# Mutational analysis of a minibinder against bacterial ribonuclease P protein

The binder covered a surface of the bacterial ribonuclease P protein component where hydrophobic strand residues lie among arginine-rich helices and loops. The structures were computed rather than measured, as was each mutation's effect on binding.

Target sequence: MKRRFRLRHRSDFERVRRAGKTIPHPLVLFVVAPNSLDTVRIGVVAGRVVGSAVQRNRAKRWLRACLQEFLPALPPGWDVVAFARRPIIEAGFWKTRAAVEESLKRAGLLPVNGKYERRLSE

Starting sequence of the 70-residue binder: QDEDEDSEESMDFANSLYLLWFFKVVAKMLKSKGKLKELAEFKKKISAVDKKDSLKLGNIAEHYFEIAAQ

Each variant was compared with its parent sequence, the best design up to that point.

## Trp21Ile

Trp21, in the binder's first helix, lay against target Val16, Arg17, Val31 and Phe83. All told, the Trp21Ile variant was predicted to bind far more strongly, and it became the parent sequence. Isoleucine exchanged target Val16 for Leu29, while binder Phe22 also reached Leu29 and binder Lys24 hydrogen-bonded to the backbone of target Arg18. The smaller, branched side chain probably let the helix settle against the strands.

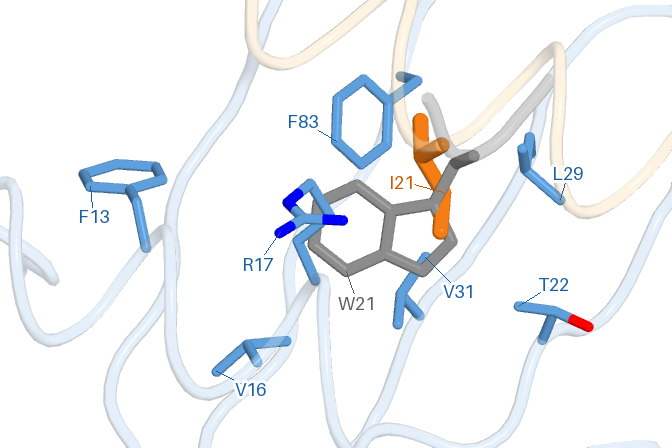
Trp21Ile, with the old side chain gray, the new one orange and target residues, including Arg17, Leu29, Val31 and Phe83, blue. The close-ups each come from a single predicted structure, whose polar contacts are dashed; some don't hold up in repeat predictions, and the text doesn't count them.

## Phe22Tyr

The binder's neighbouring Phe22 touched target Leu29, Phe83 and Arg85. For the Phe22Tyr variant, modelled binding was worse. Tyrosine hydrogen-bonded to Arg85 but lost Phe83, suggesting that accommodating the hydroxyl compromised the ring's fit.

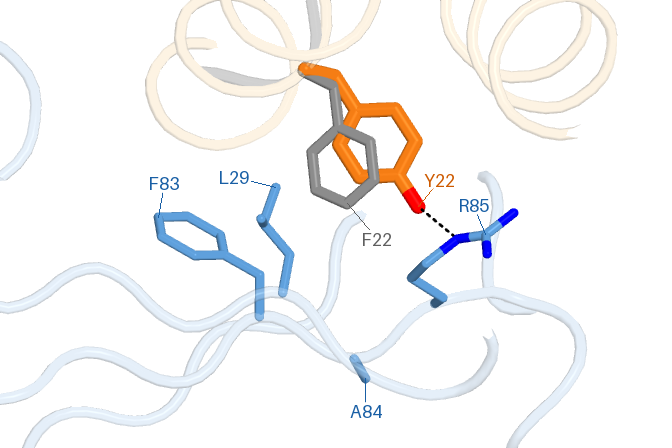
Phe22Tyr beside target Leu29, Phe83 and Arg85.

## Phe22Trp

Tryptophan next replaced the same phenylalanine among target Leu29, Phe83 and Arg85. This variant was predicted to associate far less readily than the parent sequence. The new ring lost Phe83, and binder Glu62 lost its hold on target Arg86. The indole was probably too bulky for the site.

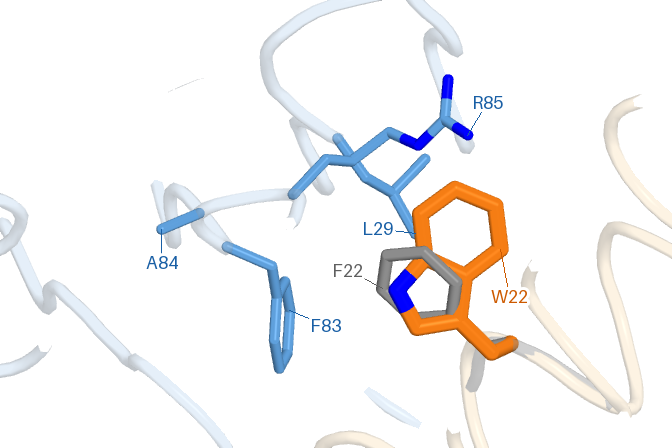
Phe22Trp beside target Leu29, Phe83 and Arg85.

## Asn15Trp

Binder Asn15, in the first helix, rested against target Arg48 and hydrogen-bonded to its backbone. Under Asn15Trp, computed binding was worse. Tryptophan reached target Val45, Gly47, Val49 and Phe83, but the binder shifted and its Met11 left its former partners. The added hydrophobic contact apparently did not repay the loss of polar anchoring.

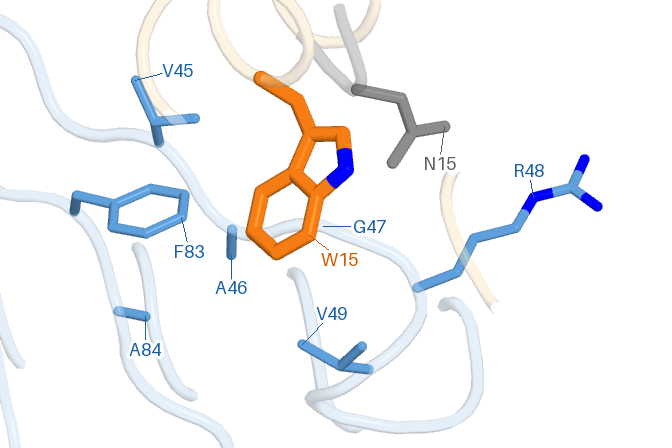
Asn15Trp among target Val45, Arg48, Val49 and Phe83.

## Met11Gln

One turn earlier, binder Met11 contacted target Gly47, Arg48 and Arg56. Introducing Met11Gln raised predicted binding, making Trp21Ile/Met11Gln the parent sequence. Glutamine stayed against Arg56 and hydrogen-bonded to it and to the backbone of target Ala46, and salt bridges appeared elsewhere. An amide, able to donate and accept hydrogen bonds, probably suited this polar site better than a thioether.

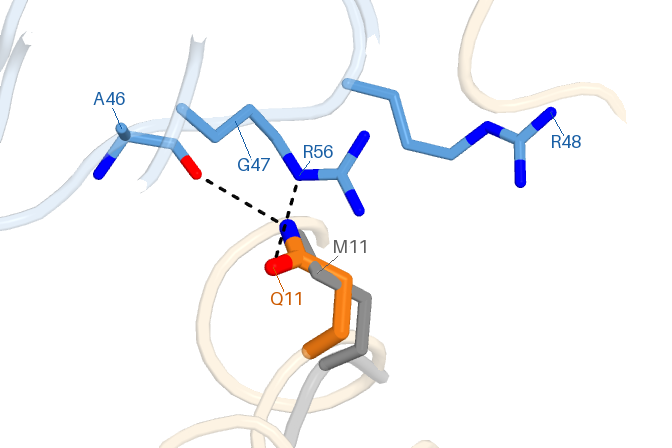
Met11Gln near target Ala46, Gly47, Arg48 and Arg56.

## Asn15Asp

Asn15Asp put a negative charge where the binder hydrogen-bonded to the backbone of target Arg48. This binder was expected to bind about as strongly as the parent sequence, which was retained. Aspartate kept that bond and added a salt bridge to Arg48, perhaps offset by the loss of one between binder Glu66 and target Arg86.

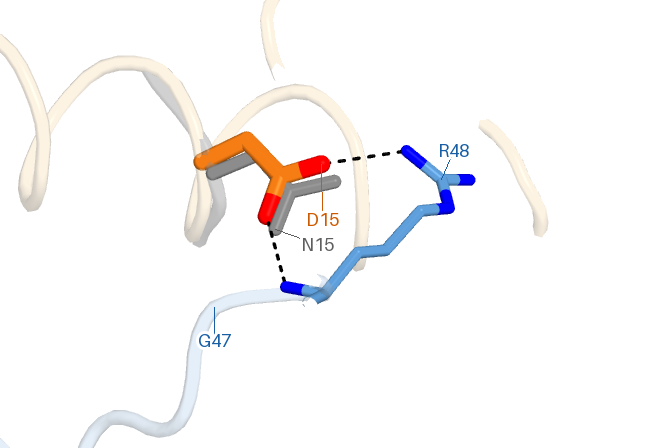
Asn15Asp beside target Gly47 and Arg48.

## His63Asp

His63, in the binder's third helix, only grazed target Arg86. Overall, the His63Asp variant was predicted to bind much as before and was not kept. Aspartate formed a salt bridge with Arg86, but such peripheral pairs may gain little over contact with water.

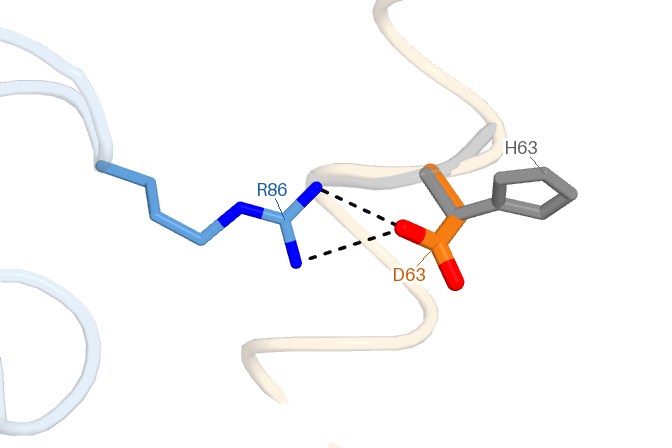
His63Asp beside target Arg86.

## Glu5Lys

Glu5, in the binder's opening loop, formed salt bridges with target Arg6 and Arg64. For the Glu5Lys variant, modelled binding was about the same, and the parent sequence stood. Lysine found no lasting partner, and the binder shifted. New contacts, including a hydrogen bond from binder Gln11 to the backbone of target Val44, may have compensated.

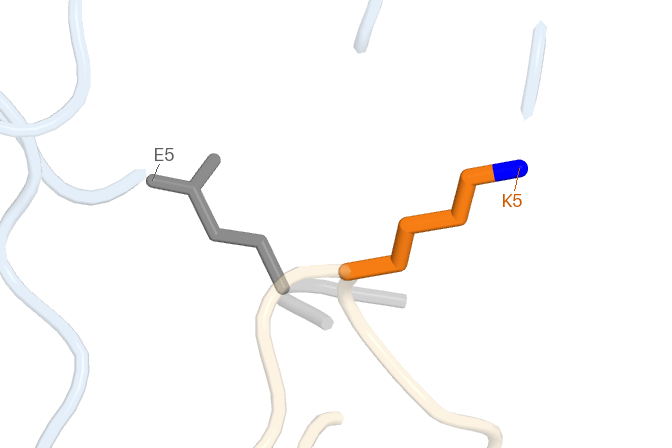
Glu5Lys, with the old binder superimposed on the new pose and no target residue close enough to draw.

## Glu62Met

Binder Glu62, in the third helix, touched target Val49, formed a salt bridge with Arg85 and hydrogen-bonded to the Arg86 backbone. The Glu62Met variant was predicted to associate less readily than the parent sequence. Methionine touched only target Pro87, and the binder moved, plausibly because the carboxylate had positioned this helix.

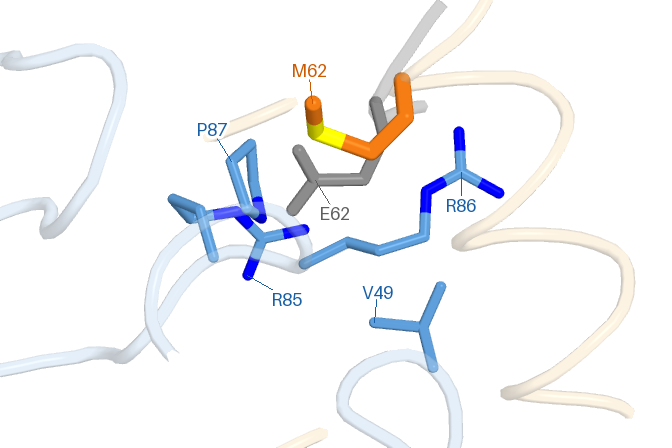
Glu62Met near target Val49, Arg85, Arg86 and Pro87.

## Phe22Tyr with Gln11 present

Phe22Tyr was repeated in the newer parent sequence, where binder Phe22 still met target Leu29, Phe83 and Arg85. Under this mutation, computed binding was again worse. Tyrosine once more traded Phe83 for a hydrogen bond to Arg85, supporting a preference for the unsubstituted ring.

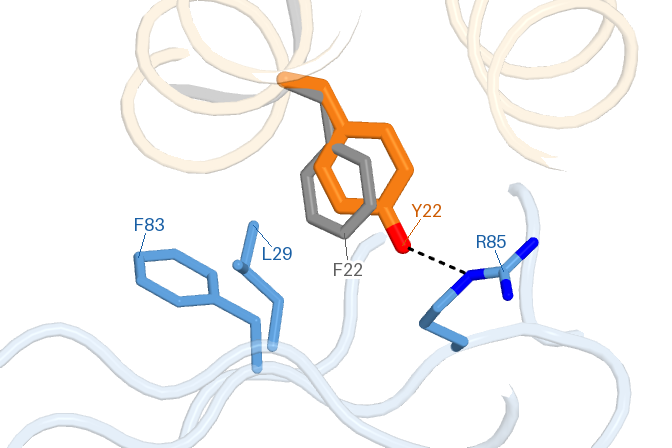
Phe22Tyr in the Gln11 background, beside target Leu29, Phe83 and Arg85.

## Gly58Thr

Binder Gly58, in the third helix, made marginal contact with target Val49. Introducing Gly58Thr lowered predicted binding sharply. Threonine pressed against Val49, while binder Gln11, Phe22 and Lys24 lost contacts. A branched side chain may have crowded this close approach and disturbed the first helix's seating.

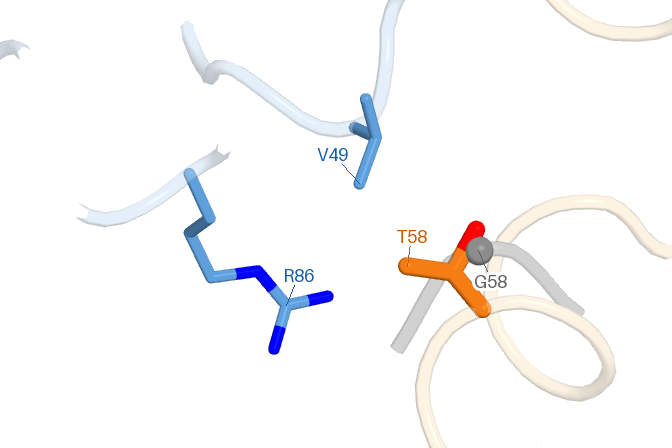
Gly58Thr near target Val49 and Arg86.

## Leu17Ser

Leu17, in the binder's first helix, nestled among target Phe13, Glu14, Arg17 and Phe83. The Leu17Ser binder was expected to bind more weakly than the parent sequence. Serine only brushed Arg17 and Phe83, probably leaving a hydrophobic hollow unfilled.

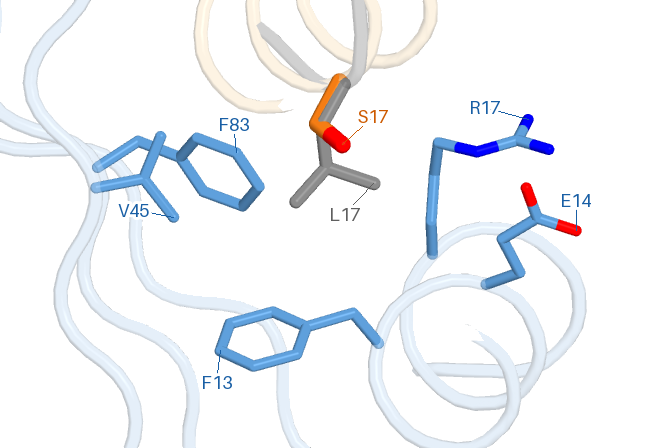
Leu17Ser among target Phe13, Glu14, Arg17 and Phe83.

## Glu62Asp

Glu62Asp shortened the binder side chain that engaged target Val49, Arg85 and Arg86. On balance, the variant was predicted to bind about equally well and was not adopted. Aspartate retained only the Arg85 salt bridge. Set beside the methionine result, this suggested that charge mattered more than reach.

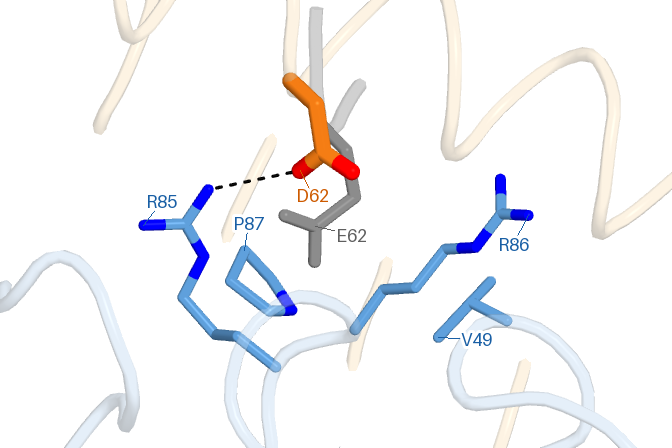
Glu62Asp near target Val49, Arg85 and Arg86.

## Asn59Asp

Binder Asn59, in the third helix, hydrogen-bonded to target Arg86. For the Asn59Asp variant, modelled binding was worse, although aspartate formed a salt bridge with that arginine. The first helix lost contacts, but the same losses had been tolerated with Glu62Asp, so the contacts offered no clear explanation.

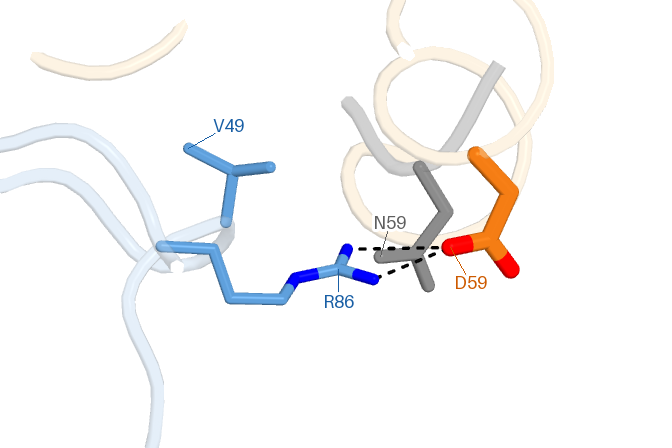
Asn59Asp near target Val49 and Arg86.

## Leu20Glu

Binder Leu20, in the first helix, leaned on target Arg17. The Leu20Glu variant was predicted to associate about as readily as the parent sequence, which was retained. Glutamate kept the contact and added a salt bridge to Arg17, but repulsion from nearby target Glu14 may have cancelled the gain.

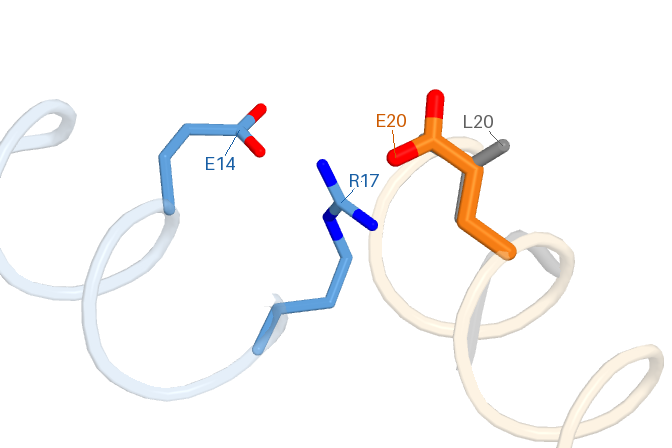
Leu20Glu beside target Glu14 and Arg17.

## Glu9Gln

Binder Glu9, early in the first helix, hydrogen-bonded through its backbone to target Arg10. Under Glu9Gln, computed binding was essentially unaffected, and the mutation was not kept. Glutamine scarcely reached Arg10, suggesting that this contact contributed little.

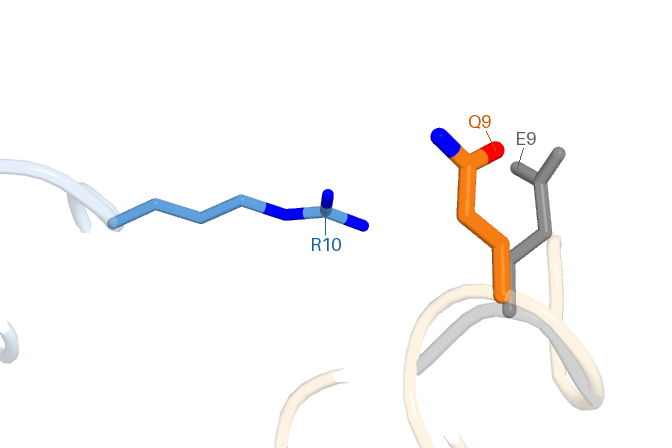
Glu9Gln beside target Arg10.

## Glu66Trp

Binder Glu66, late in the third helix, formed a salt bridge with target Arg86. Introducing Glu66Trp greatly lowered predicted binding. Tryptophan found no stable partner, and contacts along the first helix rearranged. Both lost charge and added bulk may have contributed.

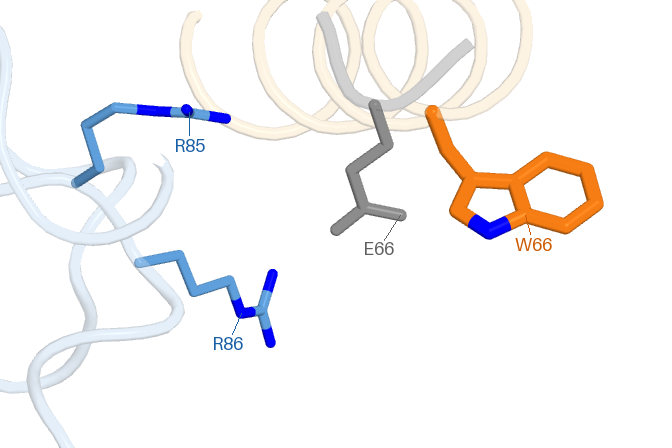
Glu66Trp near target Arg85 and Arg86.

## Lys24Gly

Binder Lys24, in the first helix, hydrogen-bonded to the backbone of target Arg18. The Lys24Gly binder was expected to bind far more weakly than the parent sequence. Glycine made no persistent contact, and binder Phe13, Phe22 and Met29 lost partners. Because other variants had shed the Arg18 bond without penalty, glycine may also have acted by loosening the helix.

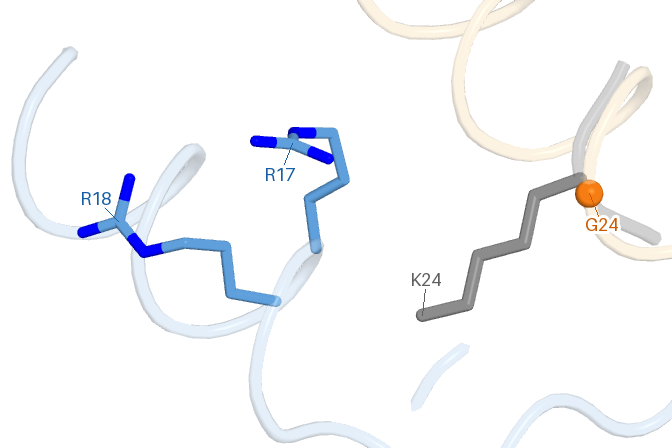
Lys24Gly near target Arg17 and Arg18.

## Leu17His

Leu17His placed a polar ring where the binder's leucine met target Phe13, Glu14, Arg17 and Phe83. All told, the variant was predicted to bind far more weakly. Histidine contacted only target Arg10 and Phe13, the binder shifted, and its Gln11 lost hydrogen bonds. As with serine, a polar residue seemed a poor substitute for leucine here.

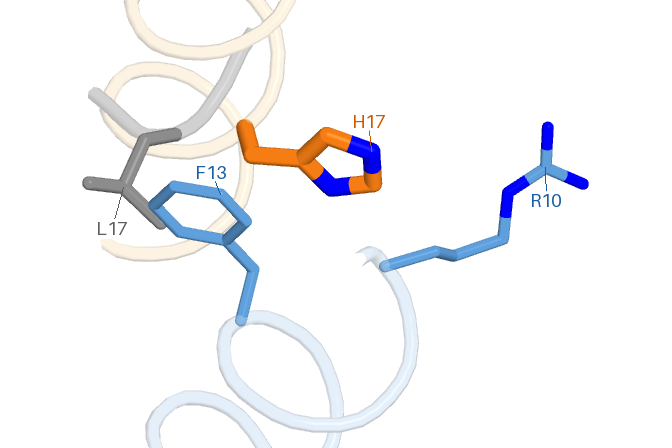
Leu17His near target Arg10 and Phe13, with the old binder superimposed on the new pose.

## Trp21Ile/Met11Gln and the target's preferences

The best design overall was Trp21Ile/Met11Gln, which had a confidently modelled interface and was predicted to bind far better than the starting sequence.

Final sequence: QDEDEDSEESQDFANSLYLLIFFKVVAKMLKSKGKLKELAEFKKKISAVDKKDSLKLGNIAEHYFEIAAQ

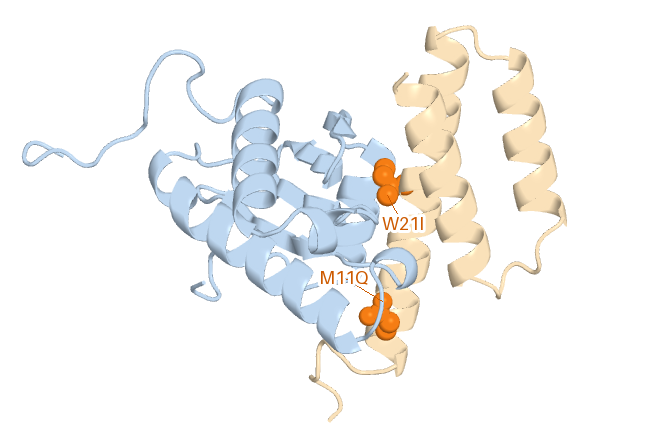
The final complex, with the target pale blue, the binder pale orange and the Trp21Ile/Met11Gln side chains as orange spheres.

The predictions favored a first helix presenting hydrophobic side chains of fitting size, Leu17, Ile21 and Phe22, to the patch around target Phe13, Leu29, Val31 and Phe83. They also favored flanking polar binder residues that could reach the target's backbone: Gln11, asparagine or aspartate at position 15, and Lys24. On the binder's third helix, they favored Gly58 opposite target Val49, and a neutral Asn59, either acid at position 62 and Glu66 facing target Arg85 and Arg86.

The predictions argued against tryptophan at binder positions 15, 21, 22 and 66, tyrosine at 22, serine or histidine at 17, glycine at 24, threonine at 58 and methionine at 62. Despite the target's many arginines, new salt bridges from binder positions 15, 20 and 63 brought no predicted gain, and aspartate at 59 weakened predicted binding.